Target: molybdopterin synthase sulfur carrier subunit, from Bacteria: MPNKLKIQYFALLREQRGLDEETVETKAATAEQLYEELVQKHGFGLPTSSLKVAVNDDFADWNAPLNDGDNVVFIPPVAGG
Starting binder, an antibody Fv with a heavy chain (HC) and a light chain (LC), each numbered sequentially from its first residue: VH: QVQLVQSGAEVKKPGSSVKVSCKASGGLSSYDRISWVRQAPGQGLEWMGWILPDFGLPNYAQKFQGRVIITADESSNTAYMELNSLKSEDTAVYYCAKRPGSIRTAERPSRDTIEIIWGQGTMVTVSS VL: DIVLTQTPLSLPVSLGDQASISCRSSQSLLDFSGRTYLHWYLQKPGQSPKLLIYKVSNRASGVPDRFSGSGSGTDFTLKISRVEAEDLGVYFCSQDRFFSSATFGAGTKLELK

Every structure, and every effect on binding described here, comes from a structure prediction model; none was measured in a laboratory.

## Candidate 1: HC Leu52 to Met, LC Ser100 to Thr

The variant with HC Leu52 to Met and LC Ser100 to Thr is predicted to be no different from the template, the starting binder, in binding. HC Leu52, in CDR-H2, sits against target Phe59 and Ile75, and Met stays there. LC Ser100, in CDR-L3, touches target Phe10, as does Thr. HC Trp50 loses its contact with Phe10. Both replacements are conservative in size and polarity, which probably explains the small effect. The template stands.

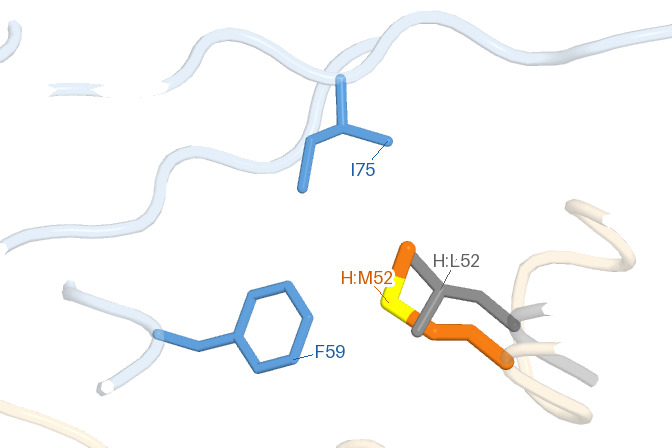
HC Leu52 to Met beside target Phe59 and Ile75, with the old side chain gray, the new one orange and the target's residues blue. Throughout, dashed lines are the polar contacts of just the one model drawn; the description keeps to bonds found in a majority of the models.

## Candidate 2: HC Tyr31 to Trp, LC Phe32 to Gln

The binder is altered by HC Tyr31 to Trp and LC Phe32 to Gln, and its modelled grip on the target is kept about as it was. In CDR-H1, Tyr31 contacts target Lys52 and Phe59; Trp keeps only Phe59. In CDR-L1, Phe32 covers target Lys4, Leu5, Lys6, Thr23 and Gly69, while Gln merely grazes them. Elsewhere, LC Tyr37 lets go of target Asp57, but LC Arg35 gains a hydrogen bond to Asn56 and a salt bridge with Asp70, and LC Phe99 reaches Ala54. These gains may offset the losses. The template is unchanged.

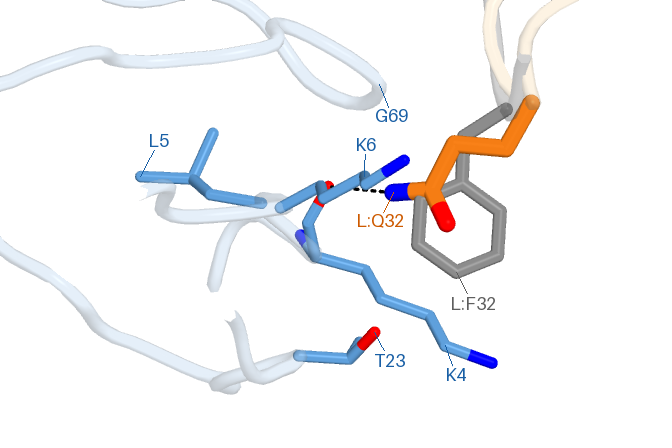
LC Phe32 to Gln, with target Lys4, Leu5, Lys6, Thr23 and Gly69.

## Candidate 3: HC Ser110 to Gln, LC Phe32 to Val

Next to the template, the variant with HC Ser110 to Gln and LC Phe32 to Val is predicted to bind the target about equally well. HC Ser110, in CDR-H3, lies only at the fringe of target Val55 and Asp58, and Gln stays near Asp58 alone. At LC 32, Val is smaller than Phe and retains just Lys4. HC Asp54 also loses its salt bridge with Lys52, HC Phe55 its contact with Pro77 and HC Trp50 its contact with Phe10. The contacts do not explain why so many losses cost so little. The template stays.

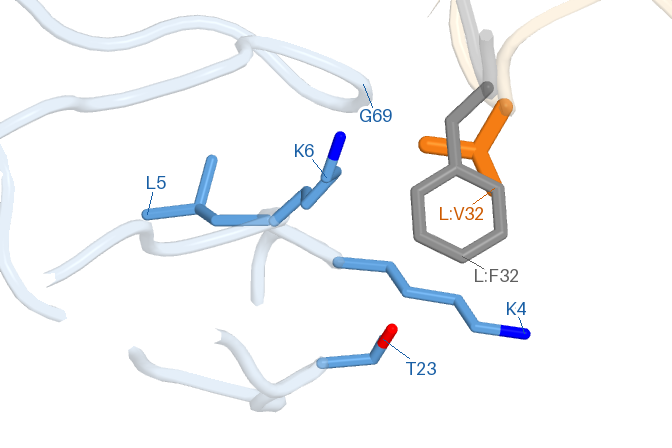
LC Phe32 to Val, with target Lys4, Leu5, Lys6, Thr23 and Gly69.

## Candidate 4: HC Leu57 to Arg, HC Ser102 to Ala

With the template as the baseline, HC Leu57 to Arg together with HC Ser102 to Ala is predicted to lower affinity for the target. Leu57, in CDR-H2, rests on target Val78. Ser102, in CDR-H3, hydrogen-bonds to Asp58 and pairs backbone to backbone with Phe59. The model cannot place either new residue reliably, so their contacts are unknown. A likely reason is that Arg brings charge to a greasy contact while Ala cannot make a side-chain hydrogen bond; the two effects are not separated. The template is kept.

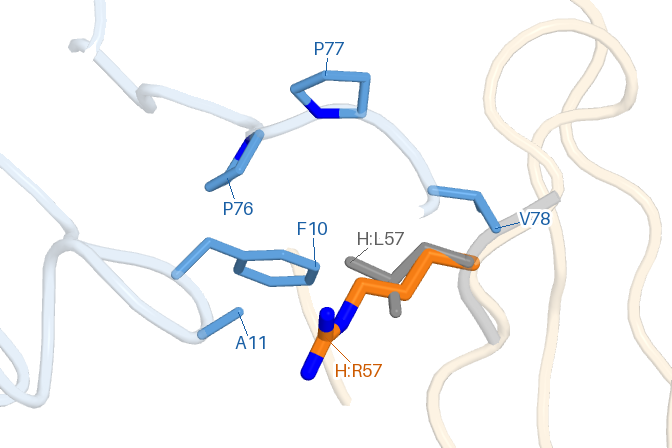
HC Leu57 to Arg, with target Phe10, Ala11, Pro76, Pro77 and Val78.

## Candidate 5: LC Arg35 to Tyr, LC Phe99 to Pro

After LC Arg35 to Tyr and LC Phe99 to Pro, the binder is predicted to hold on to the target more loosely than the template does. Arg35, in CDR-L1, lies against target Asn56. Phe99, in CDR-L3, contacts Val73 and Ile75, both hydrophobic. Neither new side chain has a trustworthy modelled position. Pro is smaller than Phe and lacks its aromatic ring, so it probably fills the space near Val73 and Ile75 less well, though the Arg35 change may share the blame. The template remains.

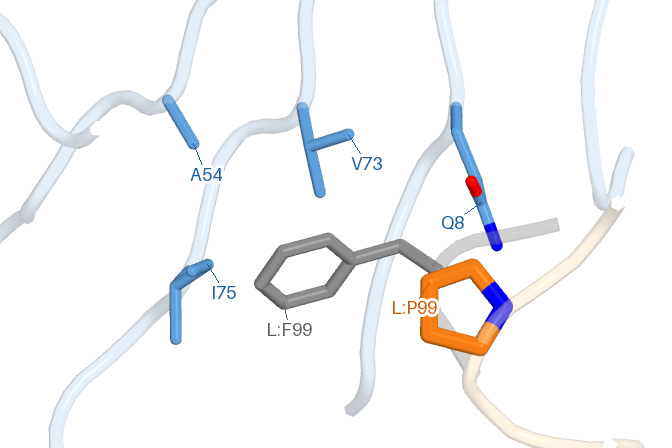
LC Phe99 to Pro, the variant laid onto the earlier design's pose, with target Gln8, Ala54, Val73 and Ile75.

## Candidate 6: HC Phe55 to Trp, HC Arg99 to Gly

The variant with HC Phe55 to Trp and HC Arg99 to Gly is predicted to be a weaker binder than the template. Phe55, in CDR-H2, touches target Lys52, Ile75 and Pro77. Arg99, in CDR-H3, forms a salt bridge with Asp57. The new contacts cannot be read with confidence, but Gly has no side chain with which to keep that salt bridge, a plausible source of loss. Whether the bulkier Trp also hurts is left open. The template does not change.

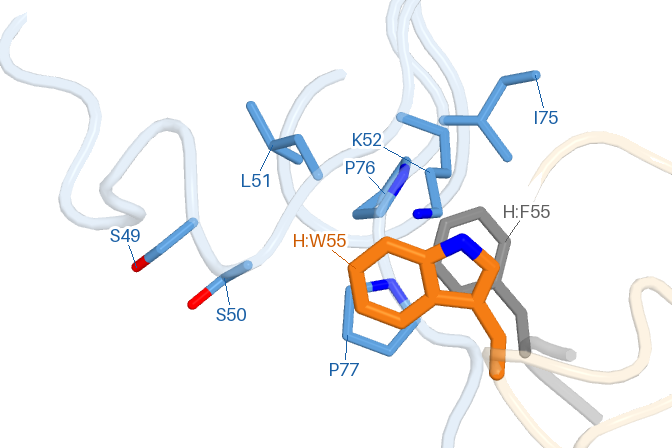
HC Phe55 to Trp, with target Ser49, Ser50, Leu51, Lys52, Ile75, Pro76 and Pro77.

## Candidate 7: HC Phe55 to Leu, HC Ala106 to Pro

The binder is altered by HC Phe55 to Leu and HC Ala106 to Pro, and its grip on the target is predicted to be tightened. Leu55 keeps target Lys52 and Ile75 but gives up Pro77. In CDR-H3, Ala106 only skims Asn63, Ala64 and Pro65, whereas Pro settles against all of them. HC Ile103 also gains contact with Phe59. The added CDR-H3 contacts may outweigh the lost one, but the pair was tried together, so neither change earns the credit alone. This candidate becomes the template.

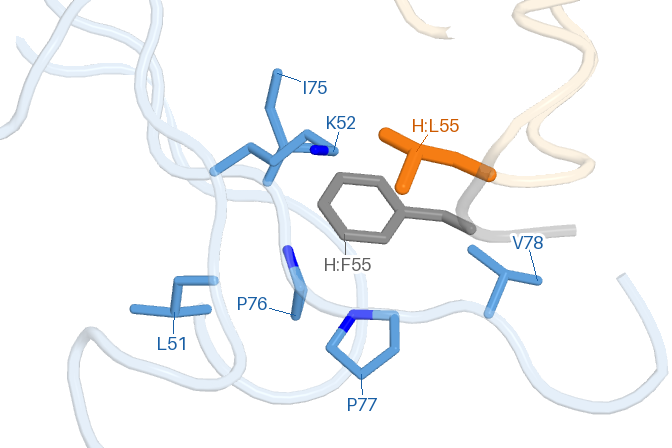
HC Phe55 to Leu, with target Leu51, Lys52, Ile75, Pro76, Pro77 and Val78.

## Candidate 8: LC Arg97 to Lys, LC Ala102 to Ser

Next to the new template, the variant with LC Arg97 to Lys and LC Ala102 to Ser is predicted to bind the target far better. Both positions are in CDR-L3. Arg97 sits close to target Lys6, which carries the same charge; Lys97 instead lies at the edge of Asp57 and Asn71. Position 102 has no steady target contact before or after. HC Leu55 regains Pro77 and pairs backbone to backbone with Val78, and HC Leu57 reaches Phe10, while HC Leu52 leaves Phe59. Relief of the repulsion near Lys6 may contribute, though so large a gain is not fully explained. This candidate is carried forward.

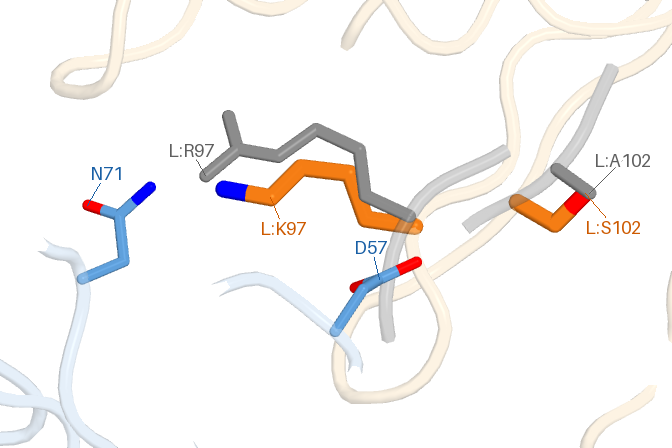
LC Arg97 to Lys and LC Ala102 to Ser, with target Asp57 and Asn71.

## Candidate 9: HC Tyr31 to Phe, HC Leu55 to Met

With candidate 8 as the baseline, HC Tyr31 to Phe plus HC Leu55 to Met is predicted to raise affinity for the target. Tyr31 touches target Phe59; Phe31 touches Lys52 as well. Leu55 contacts Lys52, Ile75 and Pro77, and Met keeps these, adds Leu51 and Pro76, and preserves the backbone pairing with Val78. The longer Met side chain probably covers more of this largely hydrophobic patch, but the contribution of Phe31 is not isolated. This candidate replaces the template.

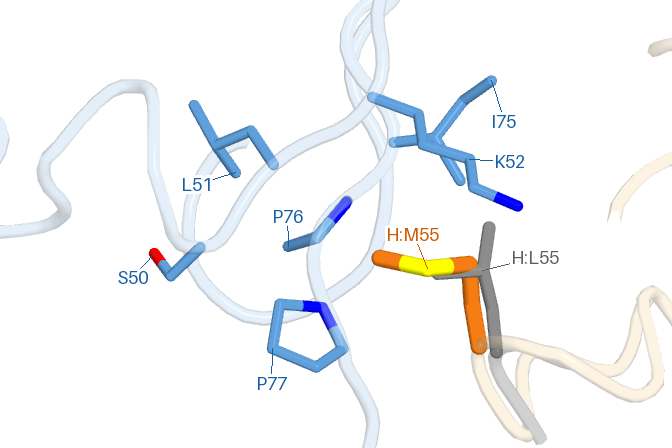
HC Leu55 to Met, with target Ser50, Leu51, Lys52, Ile75, Pro76 and Pro77.

## Candidate 10: LC Phe98 to Arg, LC Phe99 to Ile

After LC Phe98 to Arg and LC Phe99 to Ile, the binder is predicted to hold on to the target far more loosely than the template does. Phe98 contacts target Asp57 and Phe59, and its backbone hydrogen-bonds to Asp57. Arg keeps that bond and adds one from its side chain to the backbone of Asp57, but leaves Phe59. Phe99 touches Phe10, Ala54, Asp57, Phe59, Val73 and Ile75, with a backbone hydrogen bond to Gln8; Ile keeps only Phe10, Phe59 and Ile75. Lost aromatic surface is the likely reason, with the shares unresolved. The template stands.

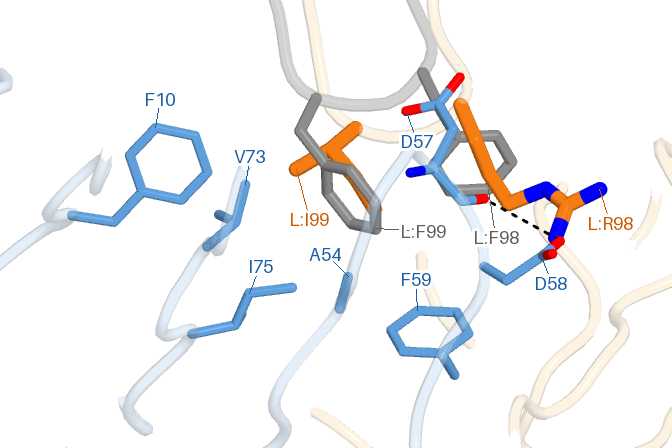
LC Phe98 to Arg and LC Phe99 to Ile, with target Phe10, Ala54, Asp57, Asp58, Phe59, Val73 and Ile75.

## Candidate 11: HC Leu57 to Lys, LC Phe99 to Arg

The variant with HC Leu57 to Lys and LC Phe99 to Arg is predicted to be a far weaker binder than the template. Leu57 now rests on target Phe10 and Val78, and LC Phe99 occupies the broad contact just described. No dependable position emerges for either replacement. Both put a positive charge where the template has a hydrophobic side chain against mainly hydrophobic neighbors, which probably costs binding; how much each contributes is unknown. The template is retained.

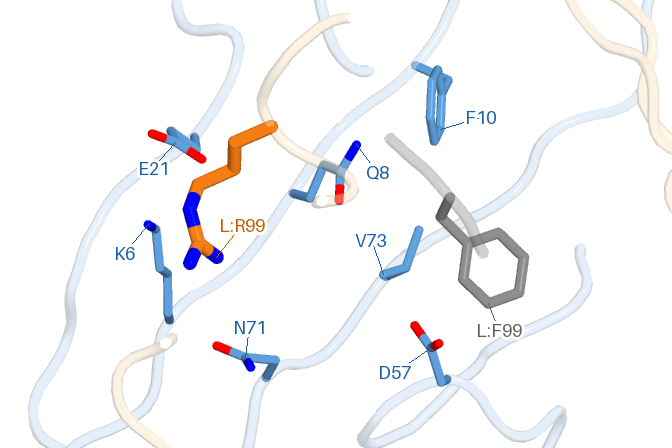
LC Phe99 to Arg, the variant laid onto the earlier design's pose, with target Lys6, Gln8, Phe10, Glu21, Asp57, Asn71 and Val73.

## Candidate 12: HC Phe31 to Trp, HC Leu57 to Trp

The binder is altered by HC Phe31 to Trp and HC Leu57 to Trp, and its grip on the target is predicted to be greatly loosened. Trp31 keeps target Phe59 but drops Lys52. Trp57 keeps Phe10 and exchanges Val78 for Ile75. Around them, HC Met55 loses its backbone pairing with Val78, LC Phe99 its backbone bond to Gln8 and HC Trp50 its contact with Phe10; HC Arg104 gains Ala64. The bulk of Trp57 may disturb its surroundings, but the paired change at 31 clouds the assignment. The template stays put.

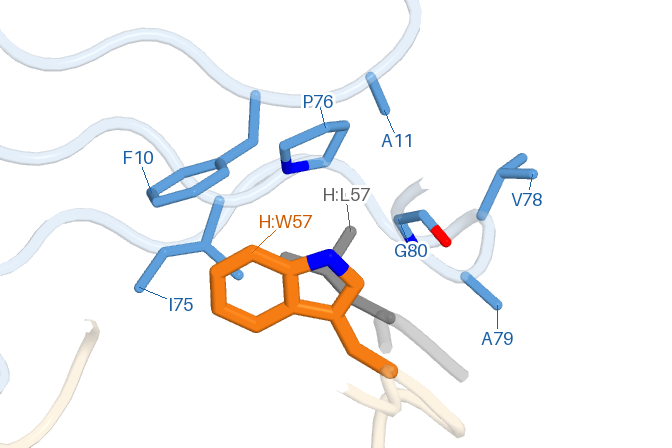
HC Leu57 to Trp, with target Phe10, Ala11, Ile75, Pro76, Val78, Ala79 and Gly80.

## Candidate 13: HC Ile103 to Arg, LC Phe98 to Tyr

Next to the template, the variant with HC Ile103 to Arg and LC Phe98 to Tyr is predicted to bind the target far worse. Ile103, in CDR-H3, lies on target Phe59; Arg forms a salt bridge with Asp61 instead. Tyr98 still touches Asp57 but loses Phe59 and the backbone hydrogen bond to Asp57. Both replacements abandon Phe59, and the new salt bridge probably does not repay that hydrophobic loss. The template is not replaced.

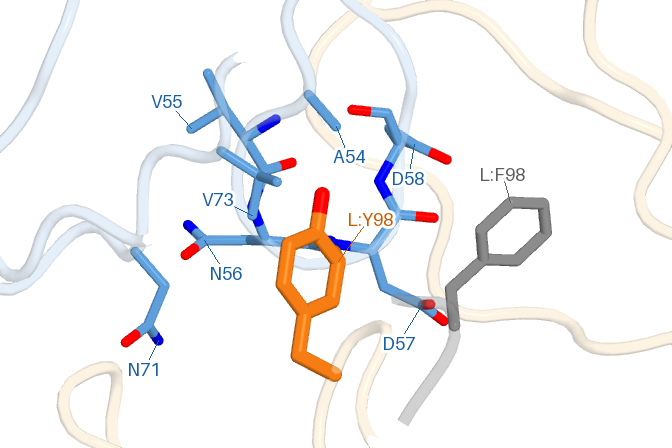
LC Phe98 to Tyr, the old binder laid onto the new pose, with target Ala54, Val55, Asn56, Asp57, Asp58, Asn71 and Val73.

## Candidate 14: HC Thr105 to Asn, LC Ser33 to Phe

With the template as the baseline, HC Thr105 to Asn with LC Ser33 to Phe is predicted to lower affinity for the target greatly. Thr105, in CDR-H3, contacts target Asp61. Ser33, in CDR-L1, lies lightly alongside Asn56, Gly69 and Asn71. Neither new residue is placed confidently. Phe is much larger than Ser and may crowd this mostly polar spot, though the Asn change could matter too. The template holds.

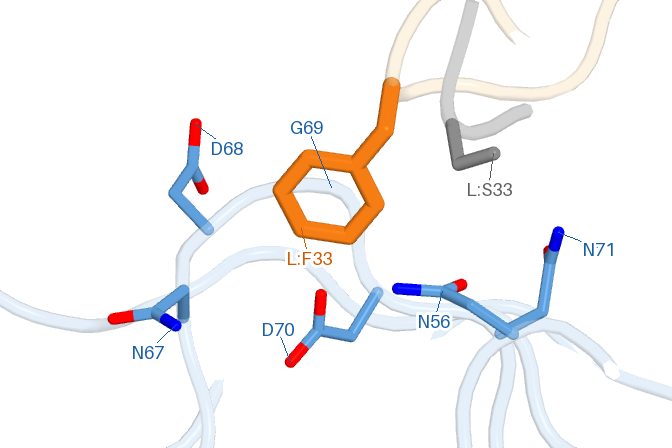
LC Ser33 to Phe, the variant laid onto the earlier design's pose, with target Asn56, Asn67, Asp68, Gly69, Asp70 and Asn71.

## Candidate 15: HC Phe31 to Tyr, HC Pro106 to Ala

After HC Phe31 to Tyr and HC Pro106 to Ala, the binder is predicted to hold on to the target about as tightly as the template does. Tyr31 keeps both target Lys52 and Phe59. Pro106 skirts Asp61, Asn63, Ala64 and Pro65, and Ala stays near Pro65 only. Tyr retains the aromatic ring and position 106 is peripheral in this template, which probably accounts for the small effect. The template carries on.

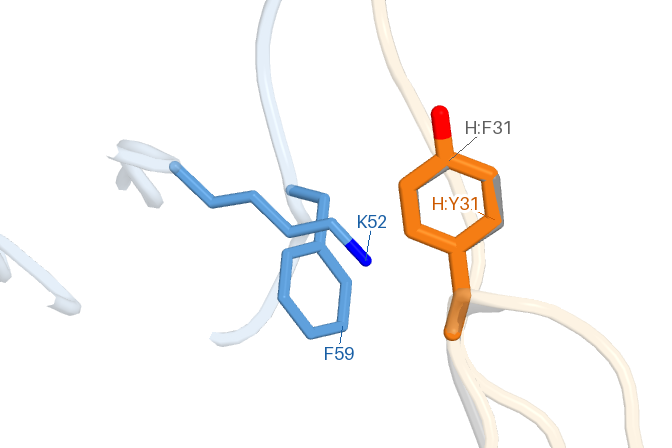
HC Phe31 to Tyr, with target Lys52 and Phe59.

## Candidate 16: HC Phe31 to Asn, LC Lys97 to Arg

The variant with HC Phe31 to Asn and LC Lys97 to Arg is predicted to be a far weaker binder than the template. Asn31 hydrogen-bonds to target Lys52 and still touches Phe59; Arg97 hydrogen-bonds to Asn56. HC Arg33 gains a bond to the backbone of Asp57, and HC Leu52 gains Phe59 and Ile75. Against this, HC Ser30 loses its backbone bond to Lys52, HC Ser102 its backbone pairing with Phe59 and HC Ser110 its bond to Asp58. Loss of the aromatic ring at 31 may contribute, but Arg97 is an equally open suspect. The template survives.

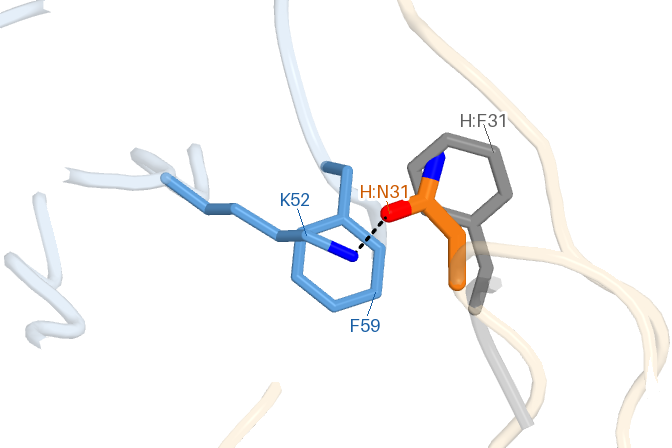
HC Phe31 to Asn, with target Lys52 and Phe59.

## Candidate 17: HC Ser30 to Glu, LC Lys97 to His

The binder is altered by HC Ser30 to Glu and LC Lys97 to His, and its modelled grip on the target is kept about as it was. Ser30, in CDR-H1, hydrogen-bonds to target Lys52 through its backbone; Glu forms a salt bridge with Lys52 instead. Lys97 only brushes Asp57 and Asn71, while His hydrogen-bonds to Asn71. Each position exchanges one modest polar interaction for another, which probably leaves the balance level. The template is again unchanged.

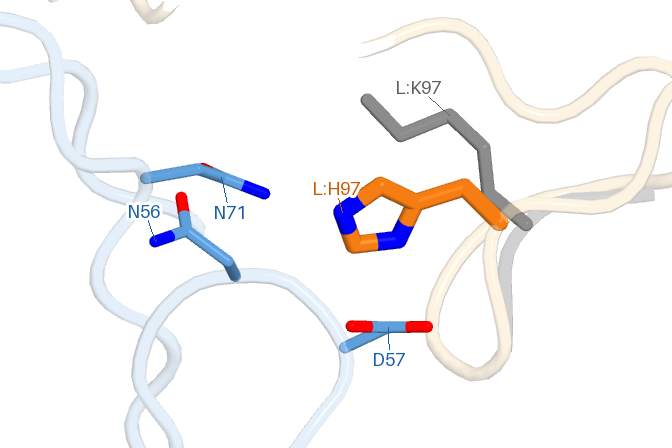
LC Lys97 to His, with target Asn56, Asp57 and Asn71.

## The best design and what the target wants

Candidate 9 is the overall best, predicted to bind far better than the starting binder. It carries HC Tyr31 to Phe, HC Phe55 to Met, HC Ala106 to Pro, LC Arg97 to Lys and LC Ala102 to Ser: VH: QVQLVQSGAEVKKPGSSVKVSCKASGGLSSFDRISWVRQAPGQGLEWMGWILPDMGLPNYAQKFQGRVIITADESSNTAYMELNSLKSEDTAVYYCAKRPGSIRTPERPSRDTIEIIWGQGTMVTVSS VL: DIVLTQTPLSLPVSLGDQASISCRSSQSLLDFSGRTYLHWYLQKPGQSPKLLIYKVSNRASGVPDRFSGSGSGTDFTLKISRVEAEDLGVYFCSQDKFFSSSTFGAGTKLELK

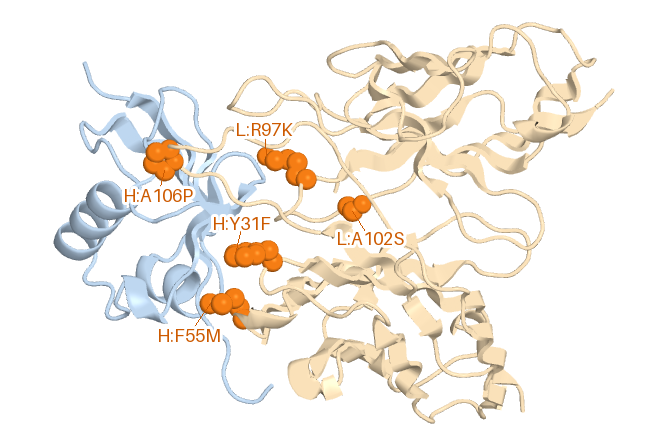
The whole final complex, with the target pale blue, the binder pale orange and the side chains that differ from the start shown as orange spheres.

The predictions favor a hydrophobic core with polar contacts around it. LC Phe98 and Phe99 are central, meeting target Asp57, Phe59, Phe10, Val73 and Ile75. Every replacement tried at either one accompanied a loss, including Tyr at 98 and Ile at 99, so keeping Phe at both is the safest reading. HC 57 favors Leu: Arg, Lys and Trp all came with weaker predicted binding, though always beside a second change.

HC 55 seems to suit a flexible aliphatic side chain against Lys52, Ile75 and the nearby prolines. Leu and then Met appeared in improved candidates, Trp in a weaker one. HC 31 accepts Phe or Tyr; Trp gave mixed results and Asn appeared only in a loss. HC Ile103 is best left hydrophobic, facing Phe59.

Among polar positions, HC Arg99 with Asp57 and HC Ser102 with Asp58 look worth keeping, although each was tested only alongside another change. At LC 97, Lys or His is favored over Arg, again with partners involved. LC 32, HC 52 and HC 110 tolerated the replacements tried. The main things to avoid are charge or excess bulk at HC 57, loss of the aromatic ring at LC 98 or 99, and, more tentatively, a large side chain at LC 33.